# Fitting a nanobody to a charged and greasy face of a PqqD family protein

The target was a PqqD family protein from *Pseudoalteromonas phenolica*, and the binder was a nanobody, a single antibody domain that reaches its target mainly through three loops, CDR1 to CDR3. The chemical problem was a mixed surface. Nonpolar side chains lay close to lysines and acids, so a binder had to bury grease without stranding charge. All structures were modelled and all binding effects judged in silico, from a model's rating of the interface; nothing was measured.

Target sequence: MSDNNITLNSTVSRKDDVLDCNVDNETVLMSMDTGSYISTNKQAAIIWELIEQPKNITDIVKALTLSFNVDTEQCQSDVLSFIANMQKENLVTIQN

Starting nanobody sequence: EVQLVESGGGLVQAGGSLRLSCVASGITVSTALLAWYRQPPGNERDWVATIGKSVILYADSVKGRFTVSRDNAKNTLYLQMNSLEPEDTATYYCWDLRRDIWGQGTLVTVSS

Predicted starting complex, target first:
Amino acid sequence: MSDNNITLNSTVSRKDDVLDCNVDNETVLMSMDTGSYISTNKQAAIIWELIEQPKNITDIVKALTLSFNVDTEQCQSDVLSFIANMQKENLVTIQN
Amino acid sequence: EVQLVESGGGLVQAGGSLRLSCVASGITVSTALLAWYRQPPGNERDWVATIGKSVILYADSVKGRFTVSRDNAKNTLYLQMNSLEPEDTATYYCWDLRRDIWGQGTLVTVSS
């Protein structure tokens, strides 16, 4: 049964035990709890920087839309997908 | 109060170089998430580069020609622009992504 309810009103926080490092102009995130990791693209790297403090998804979308001059609805979809992936990889928590 | 003030723009011939400065007050440049943007005449603004604590990112169109950097002692963000092309003509802005604060901009004109 689906239990993920990530919406534009959700707030995203980094999990405490996530390491980040910059390797060859990419940011790599790793969960120390699970050993899971991802290499981020440009948008995901900015999202990670933005959520150094808890941040509402609407505010993330605004910052990325301005950063890349892209359509707001496409940006919303992309951000939700990135956040869902980060949650799946145990890198963030979601508060509704 | 947070302020960002750009300078260093001007007229330069194609192939030339300029260094833009963005002096910050009210924030600490070494820990901020800052970006350079540009708005060509009559066009939408374009992202140029972003610098944060753990990232430095460039648009594909400027990678290898432009370098973003910080001088923490002067609380200043720089954009070194080399091998300038007429397509680089724009008003250049610095932006604090977290606070949504922009500078007033500095005009760069690249002539052929």

Residues are numbered sequentially along each chain, so nanobody numbers may differ from standard antibody schemes. On the target, helices supplied Lys42, Ala45, Ile46, Glu49, Leu50, Lys62, Ala63 and Leu66, while Phe68 and Asn69 sat in a loop beside Ser67. In the starting model, the binder's CDR2 ran along Lys42, Ile46 and Glu49, its CDR3 reached Leu66, Ser67, Glu49 and Glu52, and its framework residues Tyr37 and Trp47 covered Ser67, Lys42 and Phe68.

Each candidate below was built on the parent sequence, meaning the best design so far, and compared with it.

## S54L, W95L and L97V

The first candidate carried one mutation in CDR2 and two in CDR3. Ser54 made a backbone hydrogen bond to target Glu49 and a second hydrogen bond to the same residue. Trp95 lay against target Leu66 and Ser67, and Leu97 had only marginal contact with Ile46 and Ser67.

Modelled in complex with the target, this variant was seemingly a stronger binder, and it became the parent sequence. Leu54 kept the backbone bond to Glu49, added one to Asn22, and nestled against Asp20, Cys21, Thr27 and Glu49. Leu95 had no steady contact, and Val97 grazed Leu50, Ala63 and Ser67. Leucine's larger nonpolar surface at position 54 may have helped, but the three mutations came together and their shares cannot be separated here.

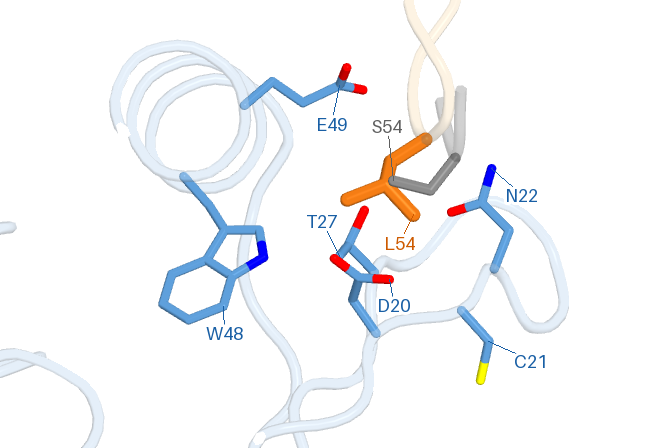
Close-up of S54L, with the old side chain in gray, the new one in orange and target residues including Asp20, Thr27 and Glu49 in blue. Only one of the repeated predictions is pictured each time, with dashes for its possible hydrogen bonds; only those that persist from model to model count as bonds in the text.

## L33V

Position 33 is in CDR1, where the parent's leucine rested on target Glu49 and Leu50. The mutation trimmed it to valine.

Under L33V, the interface with the target was predicted to become stronger, and the mutation was kept. Val33 touched only Leu50, but the surroundings changed. The binder's Thr50 now reached Ser67, including a hydrogen bond to its backbone, and Trp47 met Asn69. In exchange, Tyr37 lost its hydrogen bond to the Ser67 backbone and Arg98 lost a salt bridge with Glu49. The smaller side chain may have let its neighbors resettle, though the contacts alone do not settle the matter.

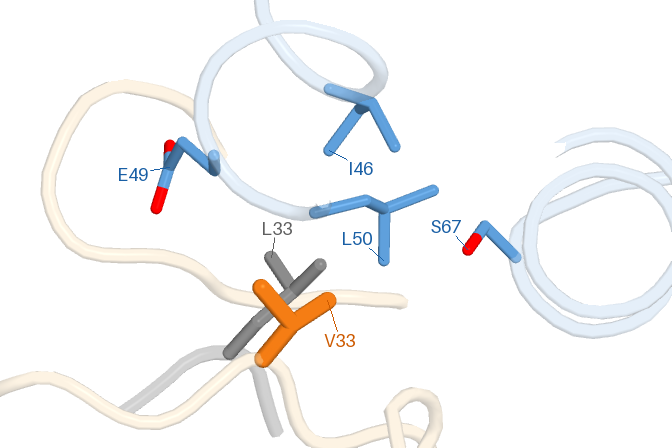
Close-up of L33V beside target residues Glu49, Leu50 and Ser67.

## V33I, G52S and D100Y

This candidate changed all three CDRs. Val33 touched target Leu50, Gly52 in CDR2 was only loosely near Glu49, and Asp100 in CDR3 lay against Leu66.

Binding to the target with these three mutations was predicted to be improved, and all were carried forward. Ile33 stayed on Leu50, Ser52 formed a hydrogen bond with Glu49, and Tyr100 covered both Lys62 and Leu66. Leu54 gained Ala45 but gave up Asp20 and its backbone bond to Asn22. The new polar contact from Ser52 is a plausible contributor, since glycine has no side chain to offer one, but no single mutation can claim the gain.

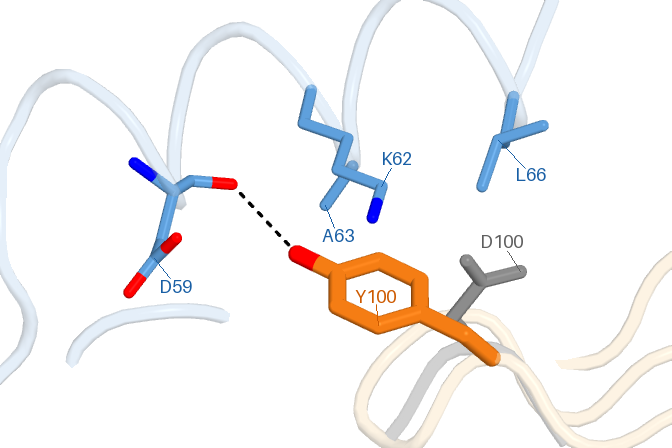
Close-up of D100Y near target residues Lys62 and Leu66.

## Y100Q

The next candidate replaced the new CDR3 tyrosine, which lay over target Lys62 and Leu66, with glutamine.

Introducing Y100Q into the binder was predicted to leave its affinity for the target about unchanged, so the parent sequence stayed as it was. Gln100 touched the same two residues and added a hydrogen bond to Lys62. That polar contact may have made up for the lost aromatic ring.

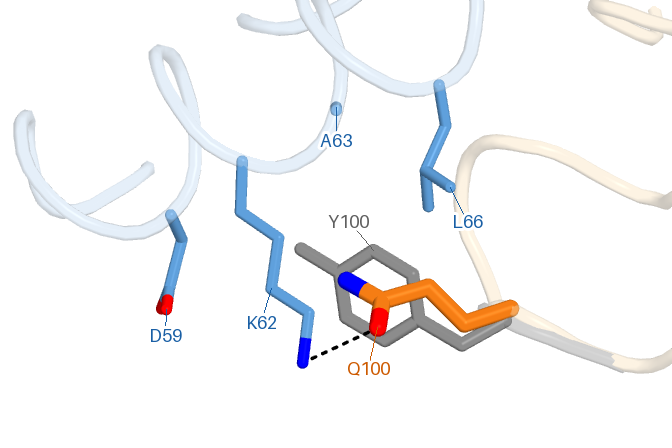
Close-up of Y100Q near target residues Lys62 and Leu66.

## I33L

Here the CDR1 isoleucine, in contact with target Leu50, became leucine, the residue the starting design had carried.

Once I33L was in the sequence, computed affinity was about the same, and the parent sequence kept Ile33. Leu33 still met Leu50, while Arg98 lost its salt bridge with Glu52. The two side chains are equal in size and both nonpolar, which probably explains why the swap mattered little.

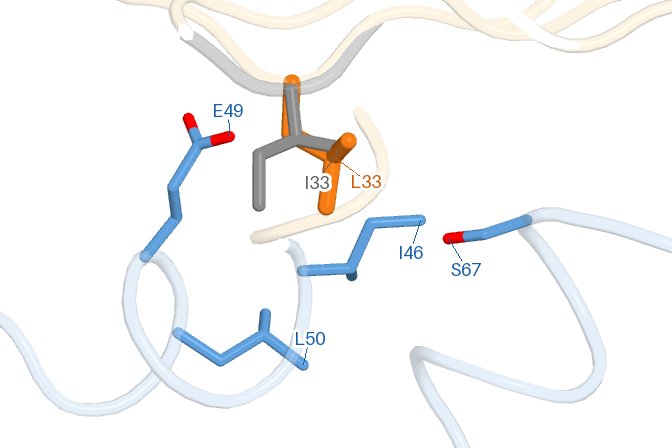
Close-up of I33L near target residues Ile46, Glu49 and Leu50.

## I33L, V97L and Y100D

This candidate combined the CDR1 swap with two CDR3 mutations. In the parent, Ile33 touched target Leu50, Val97 sat on Ala63, and Tyr100 covered Lys62 and Leu66.

One would expect this variant, compared with the parent sequence, to bind the target more weakly; it was set aside. Leu33 spread over Ile46, Glu49 and Leu50, and Asp100 formed a salt bridge with Lys62. But Leu97 held Ala63 only loosely, Thr50 lost its contacts with Ser67, and Trp47 lost Asn69. Because I33L alone had made little difference, suspicion falls on the other two mutations or on the combination.

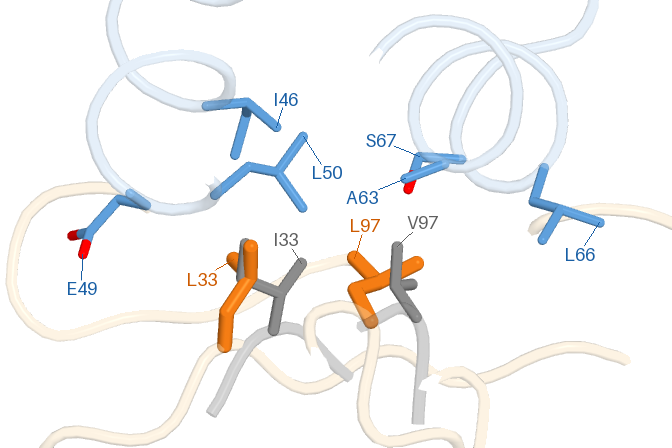
Close-up of I33L and V97L among target residues Ile46, Leu50, Ala63 and Leu66.

## Y100D

This candidate tested the aspartate alone, again replacing the tyrosine that lay over target Lys62 and Leu66.

Modelled in complex with the target, the Y100D variant was seemingly little different as a binder, and Tyr100 stayed. Asp100 kept both contacts and added a salt bridge with Lys62, an attraction of opposite charges that may have offset the smaller side chain. For the previous candidate, this leaves V97L, or an interplay among its mutations, as the likelier source of the loss.

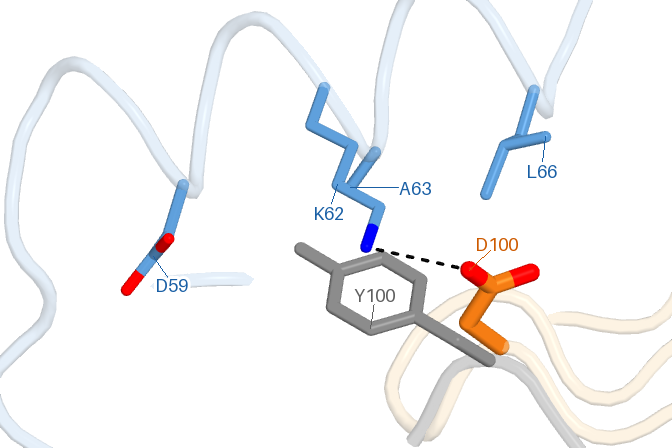
Close-up of Y100D near target residues Lys62 and Leu66.

## I33L, V55L and Y100D

Two mutations already seen were joined by a new one in CDR2, where Val55 touched target Lys42 and Ile46. Ile33 and Tyr100 had their usual contacts, with Leu50 and with Lys62 and Leu66.

With these mutations, the interface was predicted to become weaker, and the parent sequence was retained. Leu55 kept Ile46 but lost Lys42, and neighboring Ile56 lost its backbone hydrogen bond to Lys42. Arg98 also lost its salt bridge with Glu52, while Asp100 again paired with Lys62. Since I33L and Y100D had each been neutral alone, V55L is the natural suspect, perhaps because leucine is bulkier.

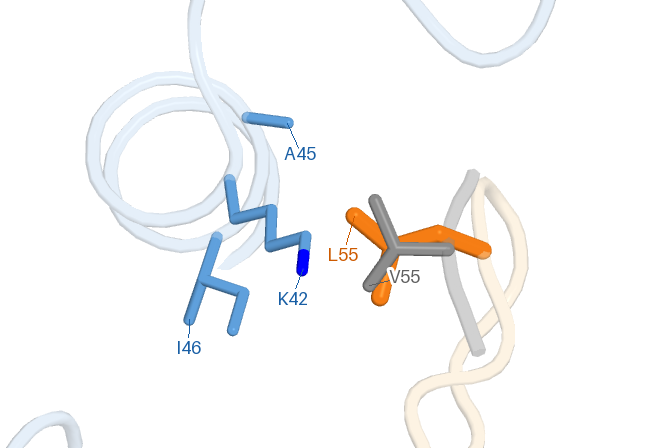
Close-up of V55L, from the triple mutant, near target residues Lys42 and Ile46.

## L54Y

Leu54, in CDR2, lay against target Ala45 and Glu49 and made a backbone hydrogen bond to Glu49. The mutation put tyrosine there.

Binding to the target under L54Y was predicted to be roughly preserved, and Leu54 remained. Tyr54 kept both kinds of contact with Glu49, lost Ala45, and gained a hydrogen bond to Asp20. The new polar contact may have balanced the lost nonpolar one.

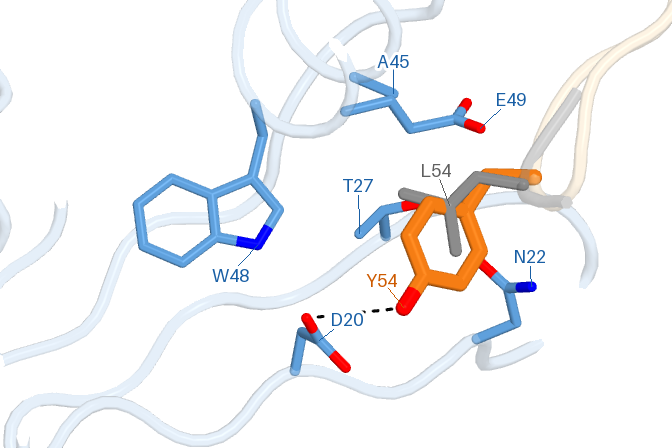
Close-up of L54Y near target residues Asp20, Ala45 and Glu49.

## V55L

This candidate isolated the CDR2 mutation seen earlier in a triple. Val55 touched target Lys42 and Ile46.

Introducing V55L into the binder was predicted to decrease its affinity for the target, so valine stayed. Leu55 met the same two residues, but Ile56 again lost its backbone hydrogen bond to Lys42. A slightly larger side chain may be enough to disturb this stretch of CDR2.

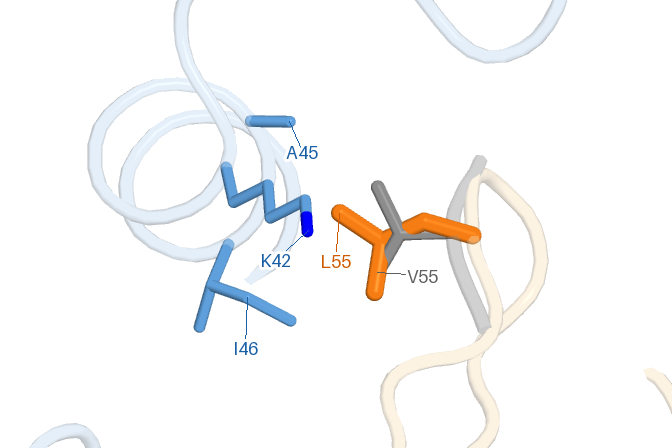
Close-up of V55L, as a single mutation, near target residues Lys42, Ala45 and Ile46.

## K53L

Lys53, also in CDR2, contributed a backbone hydrogen bond to target Glu49. The mutation replaced its charged side chain with a nonpolar one.

Once K53L was in the sequence, predicted affinity was about the same, and the lysine was kept. Leu53 made the same backbone bond. That bond does not depend on the side chain, which probably explains the tolerance.

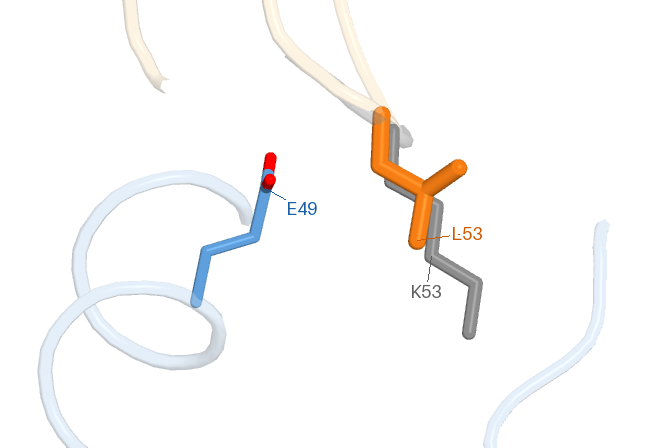
Close-up of K53L near target residue Glu49.

## L95W

This CDR3 mutation restored the tryptophan of the starting design. In the parent, Leu95 rested on target Leu66.

One would expect the L95W variant, compared with the parent sequence, to bind the target far more weakly; leucine was kept. Trp95 still touched Leu66, and Tyr37 regained contact with Ser67, but Thr50 lost both its hydrogen bond to the Ser67 backbone and its contact with that residue, and Trp47 lost Asn69. The large ring system may have crowded its neighbors out of place.

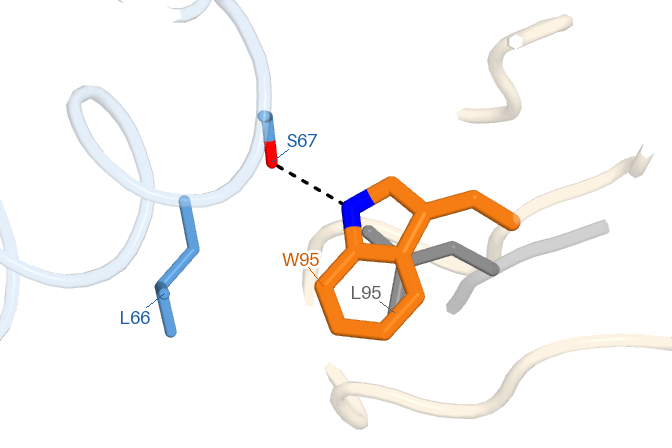
Close-up of L95W near target residues Leu66 and Ser67.

## L57D

At the end of CDR2, Leu57 lay against target Lys42 and Phe68. The mutation exchanged this nonpolar side chain for an acidic one.

Modelled in complex with the target, the L57D variant was seemingly a stronger binder, and it became the new parent sequence. Asp57 kept both neighbors and added a salt bridge with Lys42. Ile33 also gained Ile46, and Val55 gained Phe68. Placing a negative charge beside the lysine is the likely reason.

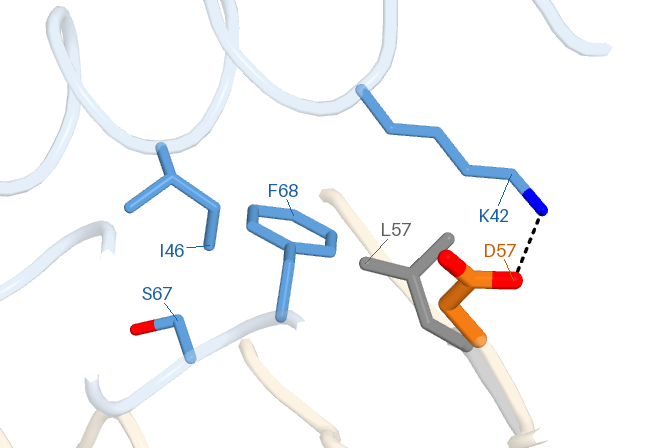
Close-up of L57D near target residues Lys42 and Phe68.

## A35T

Ala35, at the inner end of CDR1, had only slight contact with target Leu66. The mutation made it threonine.

Under A35T, the interface was predicted to become neither clearly stronger nor weaker, and alanine stayed. Thr35 grazed Leu66 and Ser67, while Leu54 lost Thr27. With so little contact before or after, a small effect is unsurprising.

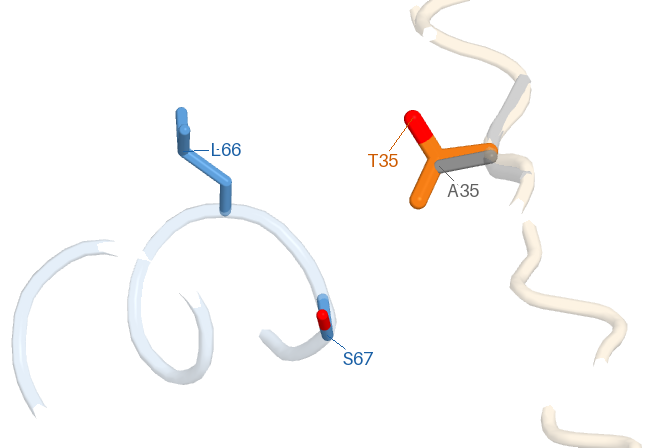
Close-up of A35T near target residues Leu66 and Ser67.

## A35M, L54S and R98E

This candidate touched all three CDRs. Ala35 was again marginal. Leu54 rested on target Thr27, Ala45 and Glu49 and made its backbone bond to Glu49. Arg98, in CDR3, hydrogen-bonded to the Glu49 backbone through its side chain and formed a salt bridge with Glu52.

Binding to the target with these mutations was predicted to be severely impaired, and none was kept. The whole binder shifted. Glu98 paired with the target's Lys55 instead, Met35 met Ser67, and Ser54 kept only Glu49, through two hydrogen bonds. Trp47 lost its hold on Ser67, and Tyr37 lost Leu66. Reversing the charge opposite Glu49 and Glu52 is a plausible cause, but the other two mutations cannot be excluded.

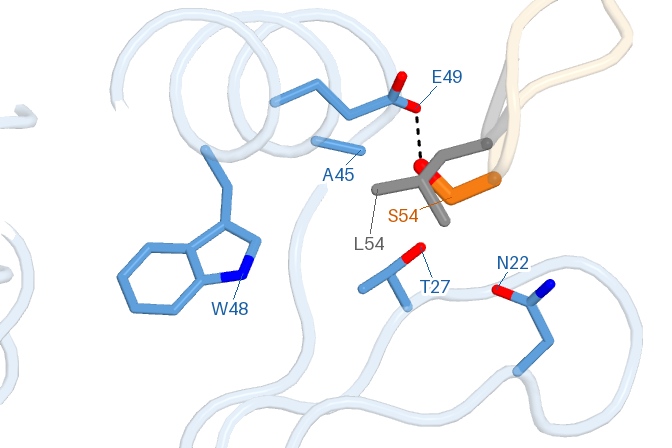
Close-up of L54S near target residues Thr27, Ala45 and Glu49.

## L54F, I56V and Y100N

Two CDR2 mutations came with one in CDR3. Leu54 had the contacts just described, Ile56 made a backbone hydrogen bond to target Lys42, and Tyr100 covered Lys62 and Leu66.

Introducing the three together was predicted to leave affinity for the target about unchanged, and the parent sequence stood. Phe54 touched Asp20, Asn22, Thr27 and Glu49, and the backbone bonds at 54 and 56 both survived. Asn100 kept only Leu66. Phenylalanine, like leucine, is nonpolar, which may be why position 54 accepted it, though offsetting effects remain possible.

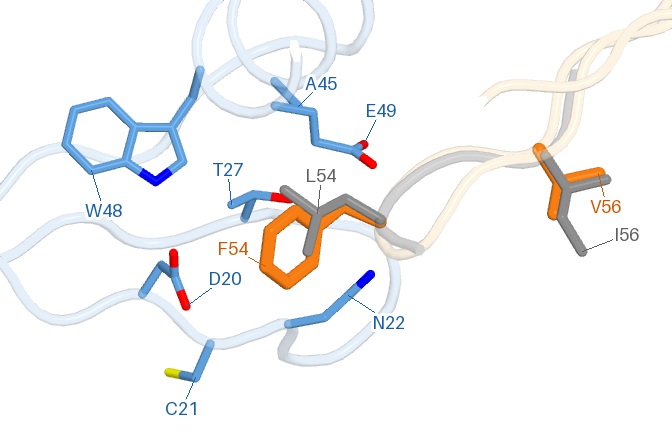
Close-up of L54F and I56V near target residues Asp20, Thr27, Ala45 and Glu49.

## V55Y

Val55 now touched target Lys42, Ile46 and Phe68. This mutation replaced it with a much larger aromatic residue.

Once V55Y was in the sequence, predicted affinity was far lower, and valine was retained. Tyr55 met the same three residues, but Ile56 lost its backbone bond to Lys42, Asp57 lost Phe68, and Leu54 lost Thr27. As with leucine, excess size is the likely problem.

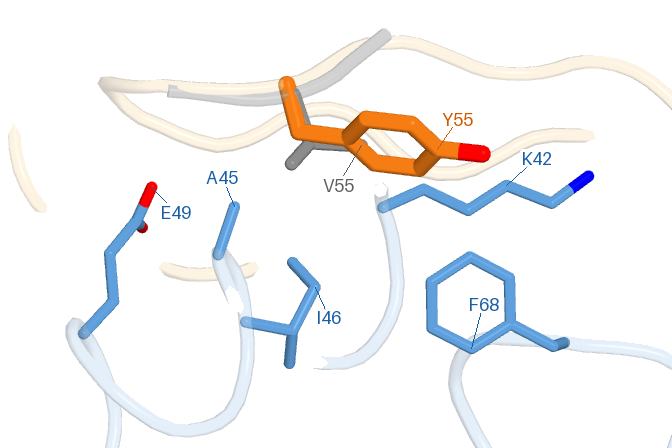
Close-up of V55Y near target residues Lys42, Ile46 and Phe68.

## The final design

The best design overall was the parent sequence established by L57D. It differed from the start by L33I, G52S, S54L, L57D, W95L, L97V and D100Y, and was predicted to bind far more strongly than the starting nanobody.

Final nanobody sequence: EVQLVESGGGLVQAGGSLRLSCVASGITVSTAILAWYRQPPGNERDWVATISKLVIDYADSVKGRFTVSRDNAKNTLYLQMNSLEPEDTATYYCLDVRRYIWGQGTLVTVSS

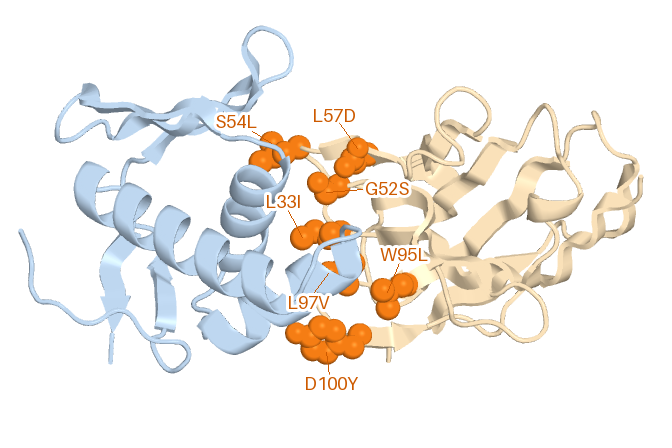
The whole final complex, with the target in pale blue, the binder in pale orange and the side chains that differ from the start as orange spheres.

## What this target wants from a binder

The predictions favor a CDR2 that follows the target's helix closely. Position 55 calls for a compact nonpolar residue over Lys42 and Ile46: valine served, leucine was worse, and tyrosine much worse. Position 57 favors an acid to pair with Lys42. Position 54 is more forgiving. Leucine and tyrosine scored alike, and phenylalanine did too in combination, while serine appeared only in designs that differed elsewhere as well. Lysine's side chain at 53 seems dispensable, and serine at 52 may help by bonding to Glu49, though it was never tested alone.

In CDR3, position 95 favors leucine over tryptophan beside Leu66. Arginine at 98 suits the acidic pair Glu49 and Glu52, and an acid there is best avoided, although that evidence comes from a combined change. Valine at 97 looks safer than leucine, with the same caution. Position 100 is tolerant: tyrosine, glutamine and aspartate were nearly equivalent near Lys62 and Leu66.

In CDR1, position 33 needs a medium-sized nonpolar residue facing Leu50. Valine beat leucine early on, yet leucine and isoleucine were later equivalent, so the preference depends on context. Tyr37, Trp47 and Thr50 also line the interface around Leu66 to Asn69, but were never varied.

The broader lesson is that touching the right residues was not enough. Bulky replacements at 55 and 95 kept their own contacts while neighboring ones disappeared. The predictions favor modest nonpolar side chains where the surface is greasy, opposite charges where it is charged, and no added bulk where the fit is already close.